Shaping a nanobody against a PilZ domain protein

How does a binder cover a surface where greasy side chains lie among charged groups and exposed backbone? Burying hydrocarbon is generally favorable, but a polar group taken out of water needs a new partner. That is the problem posed by this site, a patch of strands and loops on a PilZ domain-containing protein from Microvirgula.

The target sequence: MPFDRRRDRRLGRRLPVSLPARMETLDGDIDALCIDLGSDGLALRSDYVPRAGEHIVIAIQAPDVGGQPSAPLRVKAEVRRCNSVGGGLYEIGFRIVERHG

The starting nanobody: QVKLQESGGGLVQPGGSLRLSCASSVPIFDLFVMGWYRQAPGKQRELVAGIYVIGYTRYADSVKGRFTISRDDAKNTVFLQMNSLTTEDTAVYYCNAGRVTDGGFENYWGQGTQVTVSS

Predicted complex (target, then binder):
Amino acid sequence: MPFDRRRDRRLGRRLPVSLPARMETLDGDIDALCIDLGSDGLALRSDYVPRAGEHIVIAIQAPDVGGQPSAPLRVKAEVRRCNSVGGGLYEIGFRIVERHG
Amino acid sequence: QVKLQESGGGLVQPGGSLRLSCASSVPIFDLFVMGWYRQAPGKQRELVAGIYVIGYTRYADSVKGRFTISRDDAKNTVFLQMNSLTTEDTAVYYCNAGRVTDGGFENYWGQGTQVTVSS
């Protein structure tokens, strides 16, 4: 088996969160929960099953500096993994490709 | 308890530059968002710039193109590079950090650093 010694991804530490999110897919908007954030990645919990390598715009609802409500954080992200976590739910891991802000 | 210490303020001529630093007592990766507010005499405190743990940045319209926020996780520090300063930028600049928890958003503020833009 060939080993991918470096998948050329930044595998940084992840900050656990619980933030409402929405995936804007070609098949429509899909609600999700953002469960962790990293410097170049994030994970969502959802009942959506993405295509491998799919690029999805993700809108994360989060407070601004100082805790004020603000526009969602919008990123374009590439699906890197999808694992069943039971109950018809999946944990979907992403690499961030663009930040729309 | 998160403690924030600003530095880098001072007196500068119009058109000049300053770099503000905000050092954190905890790893800044553990802080969901950090940024800068400023308050000029007789005015309300206003947001200047923010940077999220995912690297997402935001700026007030009045500073876009002139100010750059950045982070150095190894130094537990956030920076604000301020270029092309005008007298309208004179204010006390406050660092802010936010932590997202199940109980909500926790705010932490620095003591502030004075920036004065004057001939």

Nothing here is measured experimentally; structures and binding effects are both computational predictions. Numbering runs sequentially along each chain, not by an antibody scheme. Each round makes a swap in the parent sequence, meaning the best design so far, and is judged against it.

Does Y56L, in CDR2, leave binding intact? Yes, and it is predicted to improve it. The tyrosine lies against target L73, R74, R99, H100 and G101 and hydrogen bonds to the H100 backbone, while leucine keeps only G101. Elsewhere, binder F32 and I54 gain contact with target L73, and binder R58 with A71, though binder Y52 loses its hydrogen bonds and binder L47 leaves target V65. The smaller side chain may let its neighbors settle around L73. Y56L is carried forward.

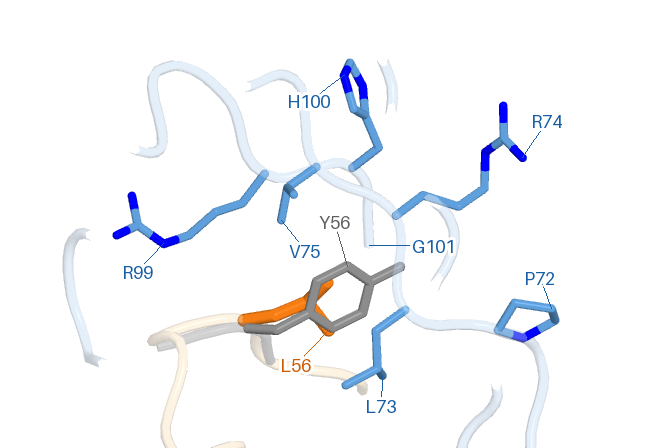
Y56L beside target L73, R74, H100 and G101, with the old side chain gray, the new one orange and target residues blue. The close-ups each come from a single predicted structure, whose polar contacts are dashed; a bond that most other predictions lack is treated as absent in the text.

After F32G, in CDR1, how well does this nanobody bind? Far less well than before, the prediction says. The ring reaches target L19, L37, A62, P63 and L73, whereas glycine only grazes L15. Removing it probably leaves this hydrophobic patch unfilled, and new contacts from binder F29 and N96 do not compensate.

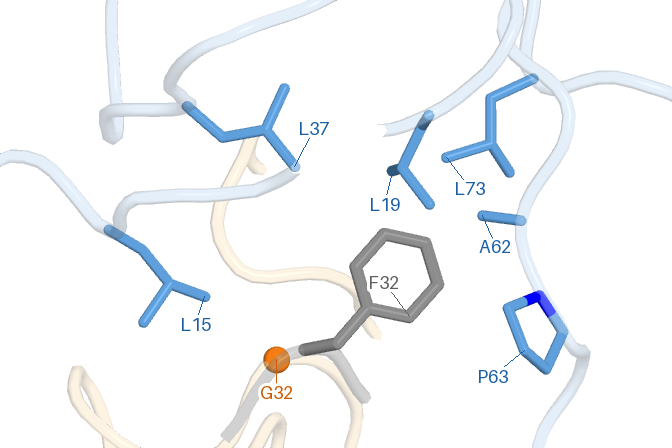
F32G among target L19, L37, A62, P63 and L73.

Is the effect of Y52L, in CDR2, on affinity positive, negative or null? Strongly negative, as computed. Tyrosine rests on target L73, and with leucine the nanobody cannot be reliably placed on the target. Hydrophobicity alone seems insufficient here.

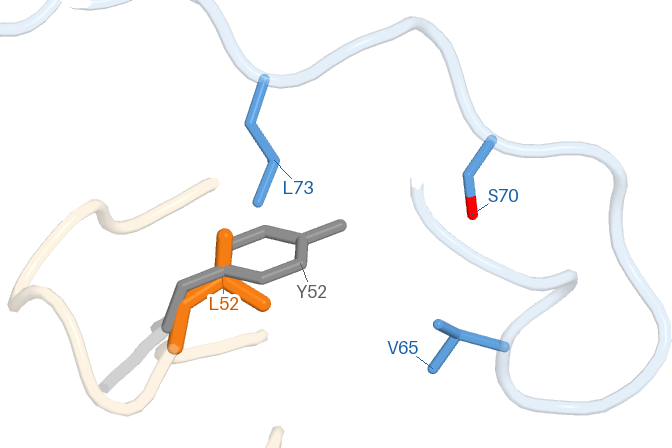
Y52L near target V65, S70 and L73.

Does Y52M leave binding unchanged? No, predicted binding drops sharply. Methionine is flexible and might in principle mold itself to target L73 in place of the ring, but again no trustworthy bound arrangement emerges, so there are no new contacts to interpret.

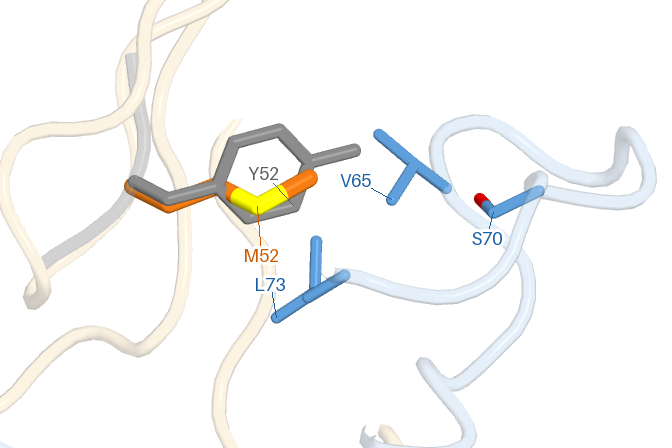
Y52M near target V65, S70 and L73.

True or false: relative to the parent sequence, F29L in CDR1 would favor binding? True, by prediction. Phenylalanine leans on target R13 and R14, and leucine on R13 alone. The contacts do not explain the gain, though they suggest the ring is dispensable. F29L joins Y56L in the parent sequence.

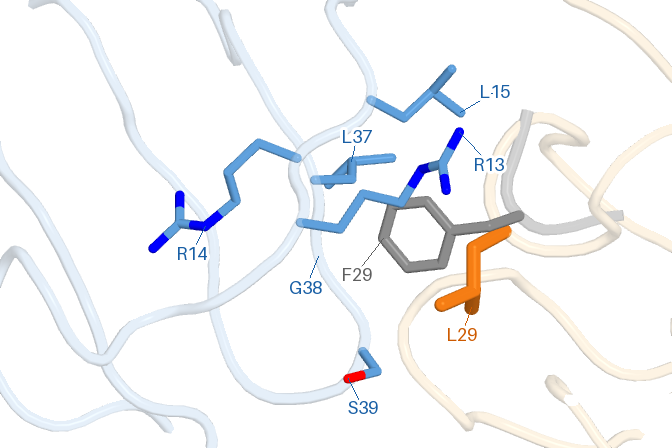
F29L alongside target R13, R14 and L15.

Is the Y52V variant a stronger binder? No, it is expected to be much weaker. Short, branched valine replaces the ring that meets target L73, and the modelled complex is once more uncertain. With leucine and methionine also failing, the position appears to need tyrosine's flat ring, its hydroxyl or both.

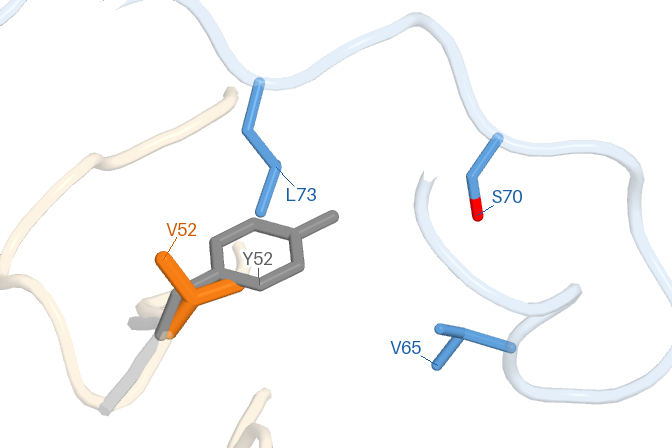
Y52V near target V65, S70 and L73.

Does V100F, in the binder's CDR3, leave binding intact? Yes, and the predicted improvement is large. Valine only brushes target V17, while phenylalanine settles against V17, L19 and P63. The larger side chain probably buries nonpolar surface beyond valine's reach, extending the patch that binder F32 covers. V100F enters the parent sequence.

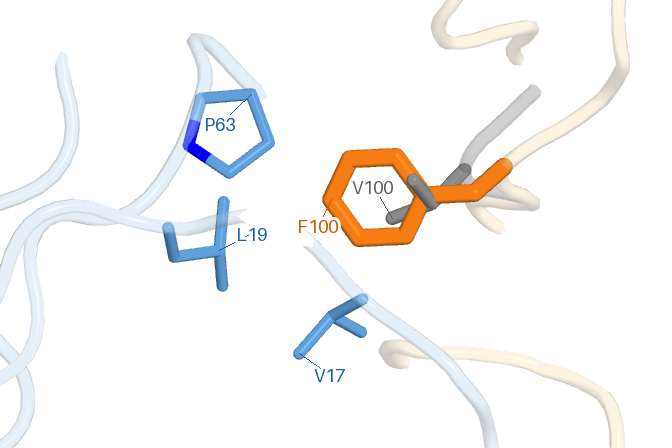
Binder V100F with target V17, L19 and P63.

After V53S, in CDR2, how well does the nanobody bind? Much less well, as modelled. Valine sits against target L37; the serine variant loses that contact and forms a backbone-to-backbone hydrogen bond with target S39. That bond apparently cannot repay the lost hydrophobic packing.

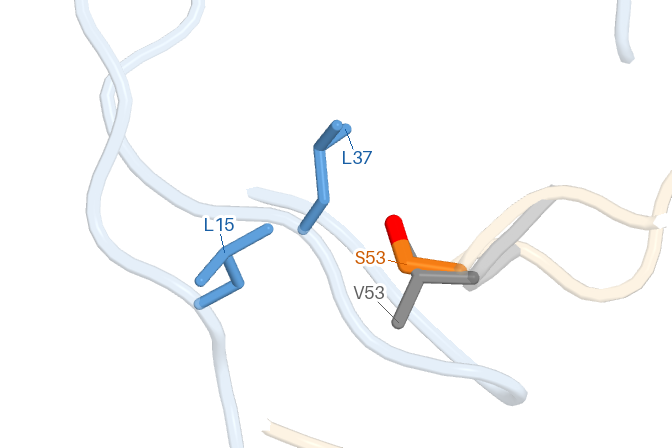
V53S beside target L15 and L37.

Is the effect of F32N on affinity positive, negative or null? The computed effect is heavily negative. Asparagine gives up the ring's contacts with target L19, L37, A62, P63 and L73 and merely skims L15 and V17. Binder Y37 and Y52 pick up contacts, but a small polar amide looks poorly matched to so greasy a patch.

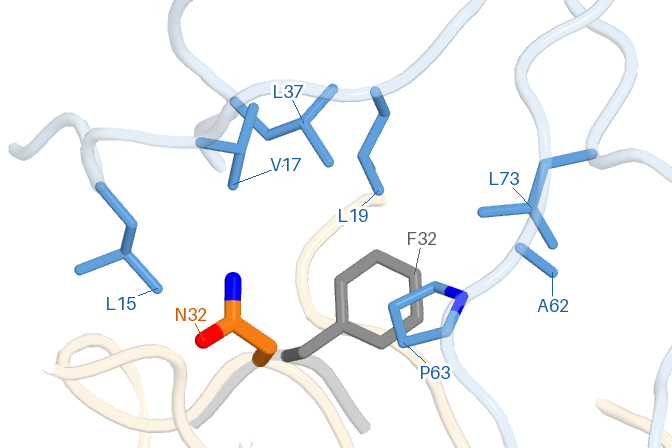
F32N among target L15, V17, L19, L37 and P63.

Does L56Y, restoring the original tyrosine, leave binding unchanged? No, predicted binding falls a long way. Leucine now touches target L73 and G101; tyrosine keeps both and adds R74 and H100, with a hydrogen bond to the H100 backbone. These contacts do not account for the loss, but the result agrees with the first round: touching more of the target need not help.

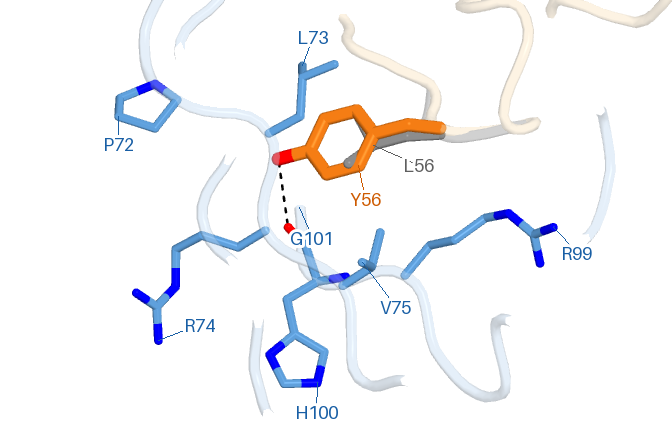
L56Y beside target L73, R74, H100 and G101.

True or false: R58N, in CDR2, would favor binding? False; it is predicted to disfavor it. Arginine lies along target A71 and hydrogen bonds to the backbone of A71 and P72. Asparagine makes no lasting contact, presumably being too short, and binder L56 also loses touch with target G101.

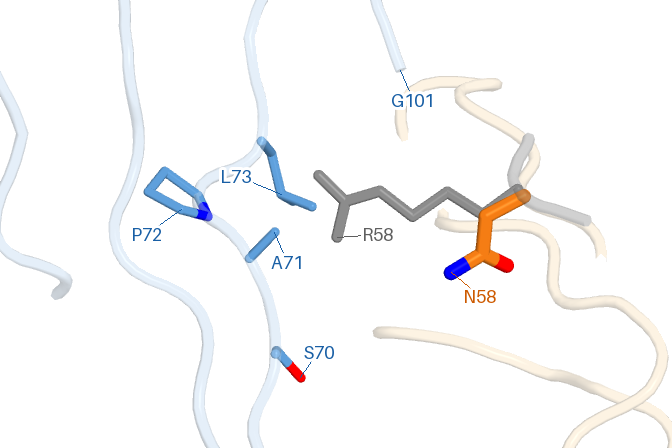
R58N near target S70, A71 and P72.

Is the F32V variant a stronger binder? No, it is computed to be far weaker. Valine meets target L15 but none of the ring's partners. Since it is hydrophobic and still fails, as glycine and asparagine do, size and shape probably matter here as well as greasiness.

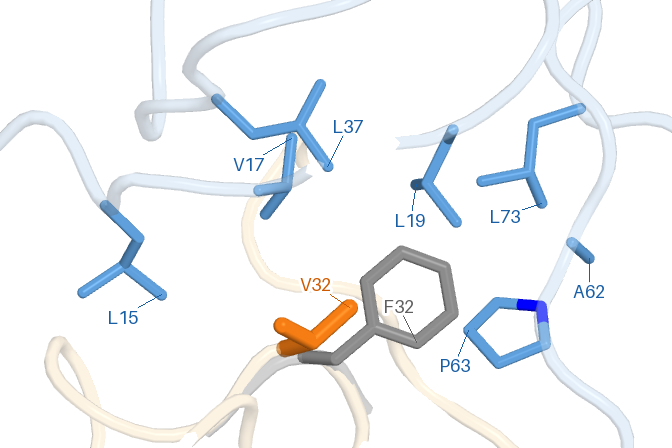
F32V among target L15, L19, L37, P63 and L73.

Does G55H, in CDR2, leave binding intact? Yes, predicted binding is essentially untouched. Glycine lies at the fringe of target S39 and R99, and histidine makes firmer contact with S39. There seems to be room for a side chain but little reward for this one, so the parent sequence keeps glycine.

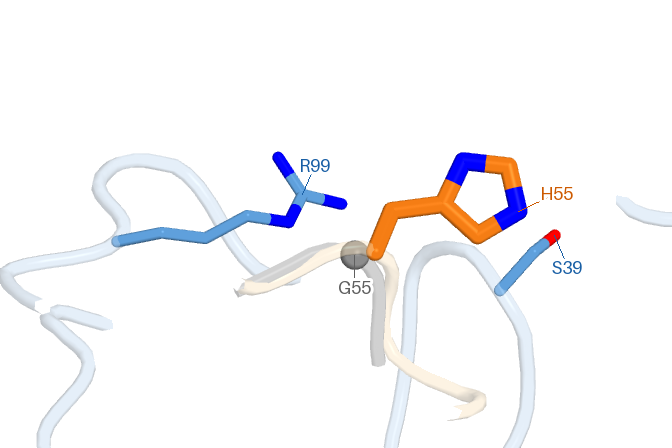
G55H with target S39 and R99.

After L56Q, how well does the nanobody bind? It is expected to bind far less well. Glutamine keeps target L73, trades G101 for H100 and hydrogen bonds to the backbone of R74 and H100. As with tyrosine, such bonds may not cover the cost of taking a polar group out of water.

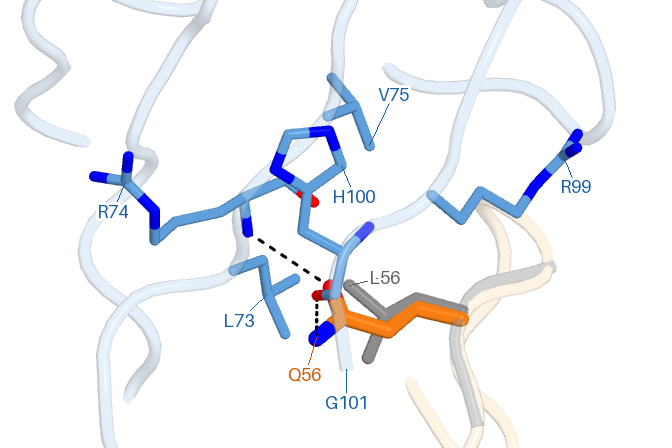
L56Q beside target L73, R74, H100 and G101.

Is the effect of N96R, in the binder's CDR3, positive, negative or null? Predicted affinity shifts steeply negative. Asparagine lightly touches target V65 and G66. Arginine presses on V65, but binder V33 and F105 lose their contact with that valine, and binder Y37 loses its hydrogen bond to the V65 backbone. The long, charged side chain probably disrupts the seating of this target loop.

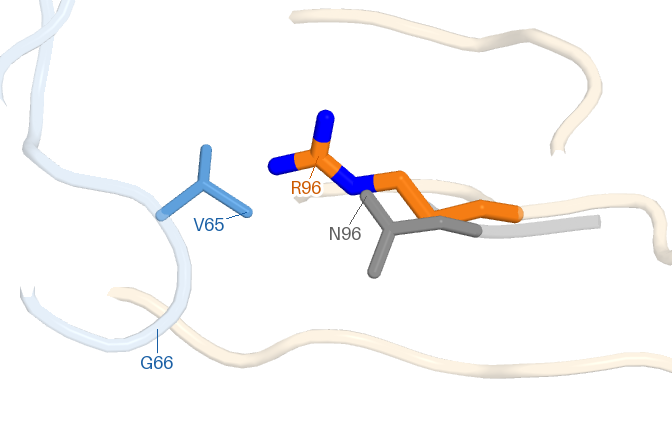
Binder N96R with target V65 and G66.

Does N107T, in CDR3, leave binding unchanged? No, modelled binding goes down. Asparagine hydrogen bonds to the backbone of target G66, while threonine finds no consistent partner. Its hydroxyl may sit too close to its own backbone to span the gap.

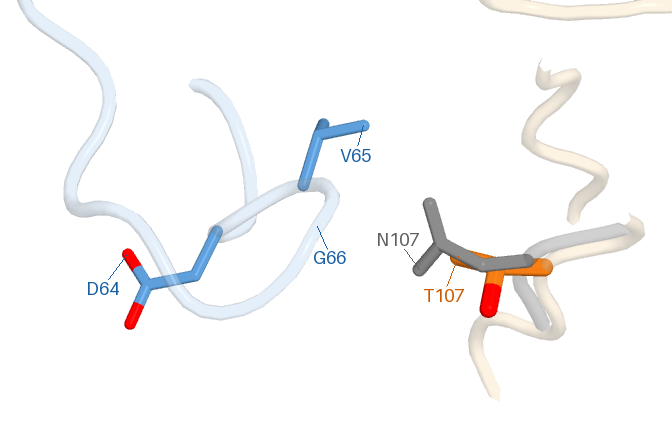
N107T near target D64, V65 and G66.

True or false: N107V would favor binding? False; the prediction is weaker binding. Valine's side chain cannot hydrogen bond to target G66 and only grazes V65. Together with the threonine result, this suggests the amide's bond is worth keeping.

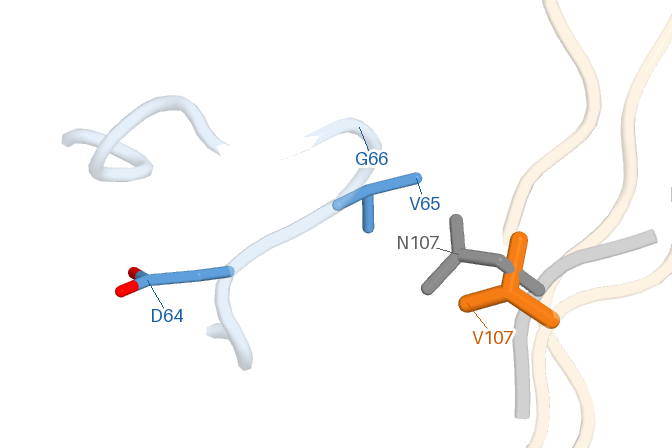
N107V near target D64, V65 and G66.

Which design comes out best? It is F29L+Y56L+V100F, predicted to bind far better than the starting nanobody, with a confidently modelled interface.

Its sequence: QVKLQESGGGLVQPGGSLRLSCASSVPILDLFVMGWYRQAPGKQRELVAGIYVIGLTRYADSVKGRFTISRDDAKNTVFLQMNSLTTEDTAVYYCNAGRFTDGGFENYWGQGTQVTVSS

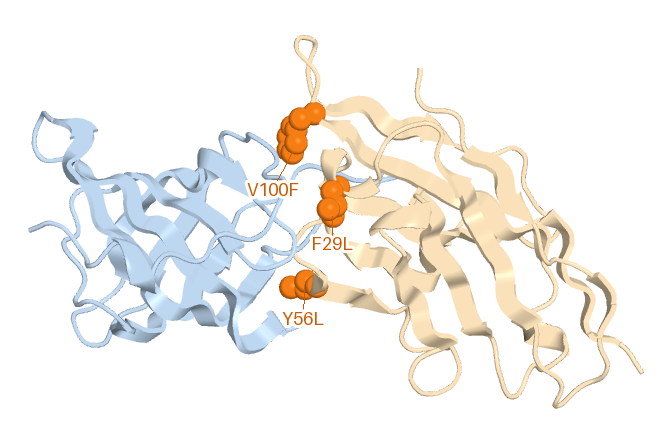
The whole final complex, with the target pale blue, the binder pale orange and the side chains of F29L+Y56L+V100F as orange spheres.

What does this target want from a binder? The predictions favor an aromatic core: binder F32 and F100 over the hydrophobic patch around target L19 and P63, and binder Y52 against target L73. Around it they favor aliphatic side chains, with binder V53 on target L37, binder L56 by target L73 and G101, and binder L29 by target R13. They also favor polar groups that reach the target's loop backbone, namely binder R58 at A71 and P72, and binder N107 at G66. Binder D30, which forms a salt bridge with target R13, and binder Y37 and I54 belong to the modelled interface too, though no round tests them.

The predictions argue against trading the binder's rings at 32 and 52 for smaller side chains, putting serine at 53 or tyrosine or glutamine at 56, shortening 58 or 107, and crowding target V65 with arginine at 96. An added contact or hydrogen bond is not in itself a sign of better predicted binding.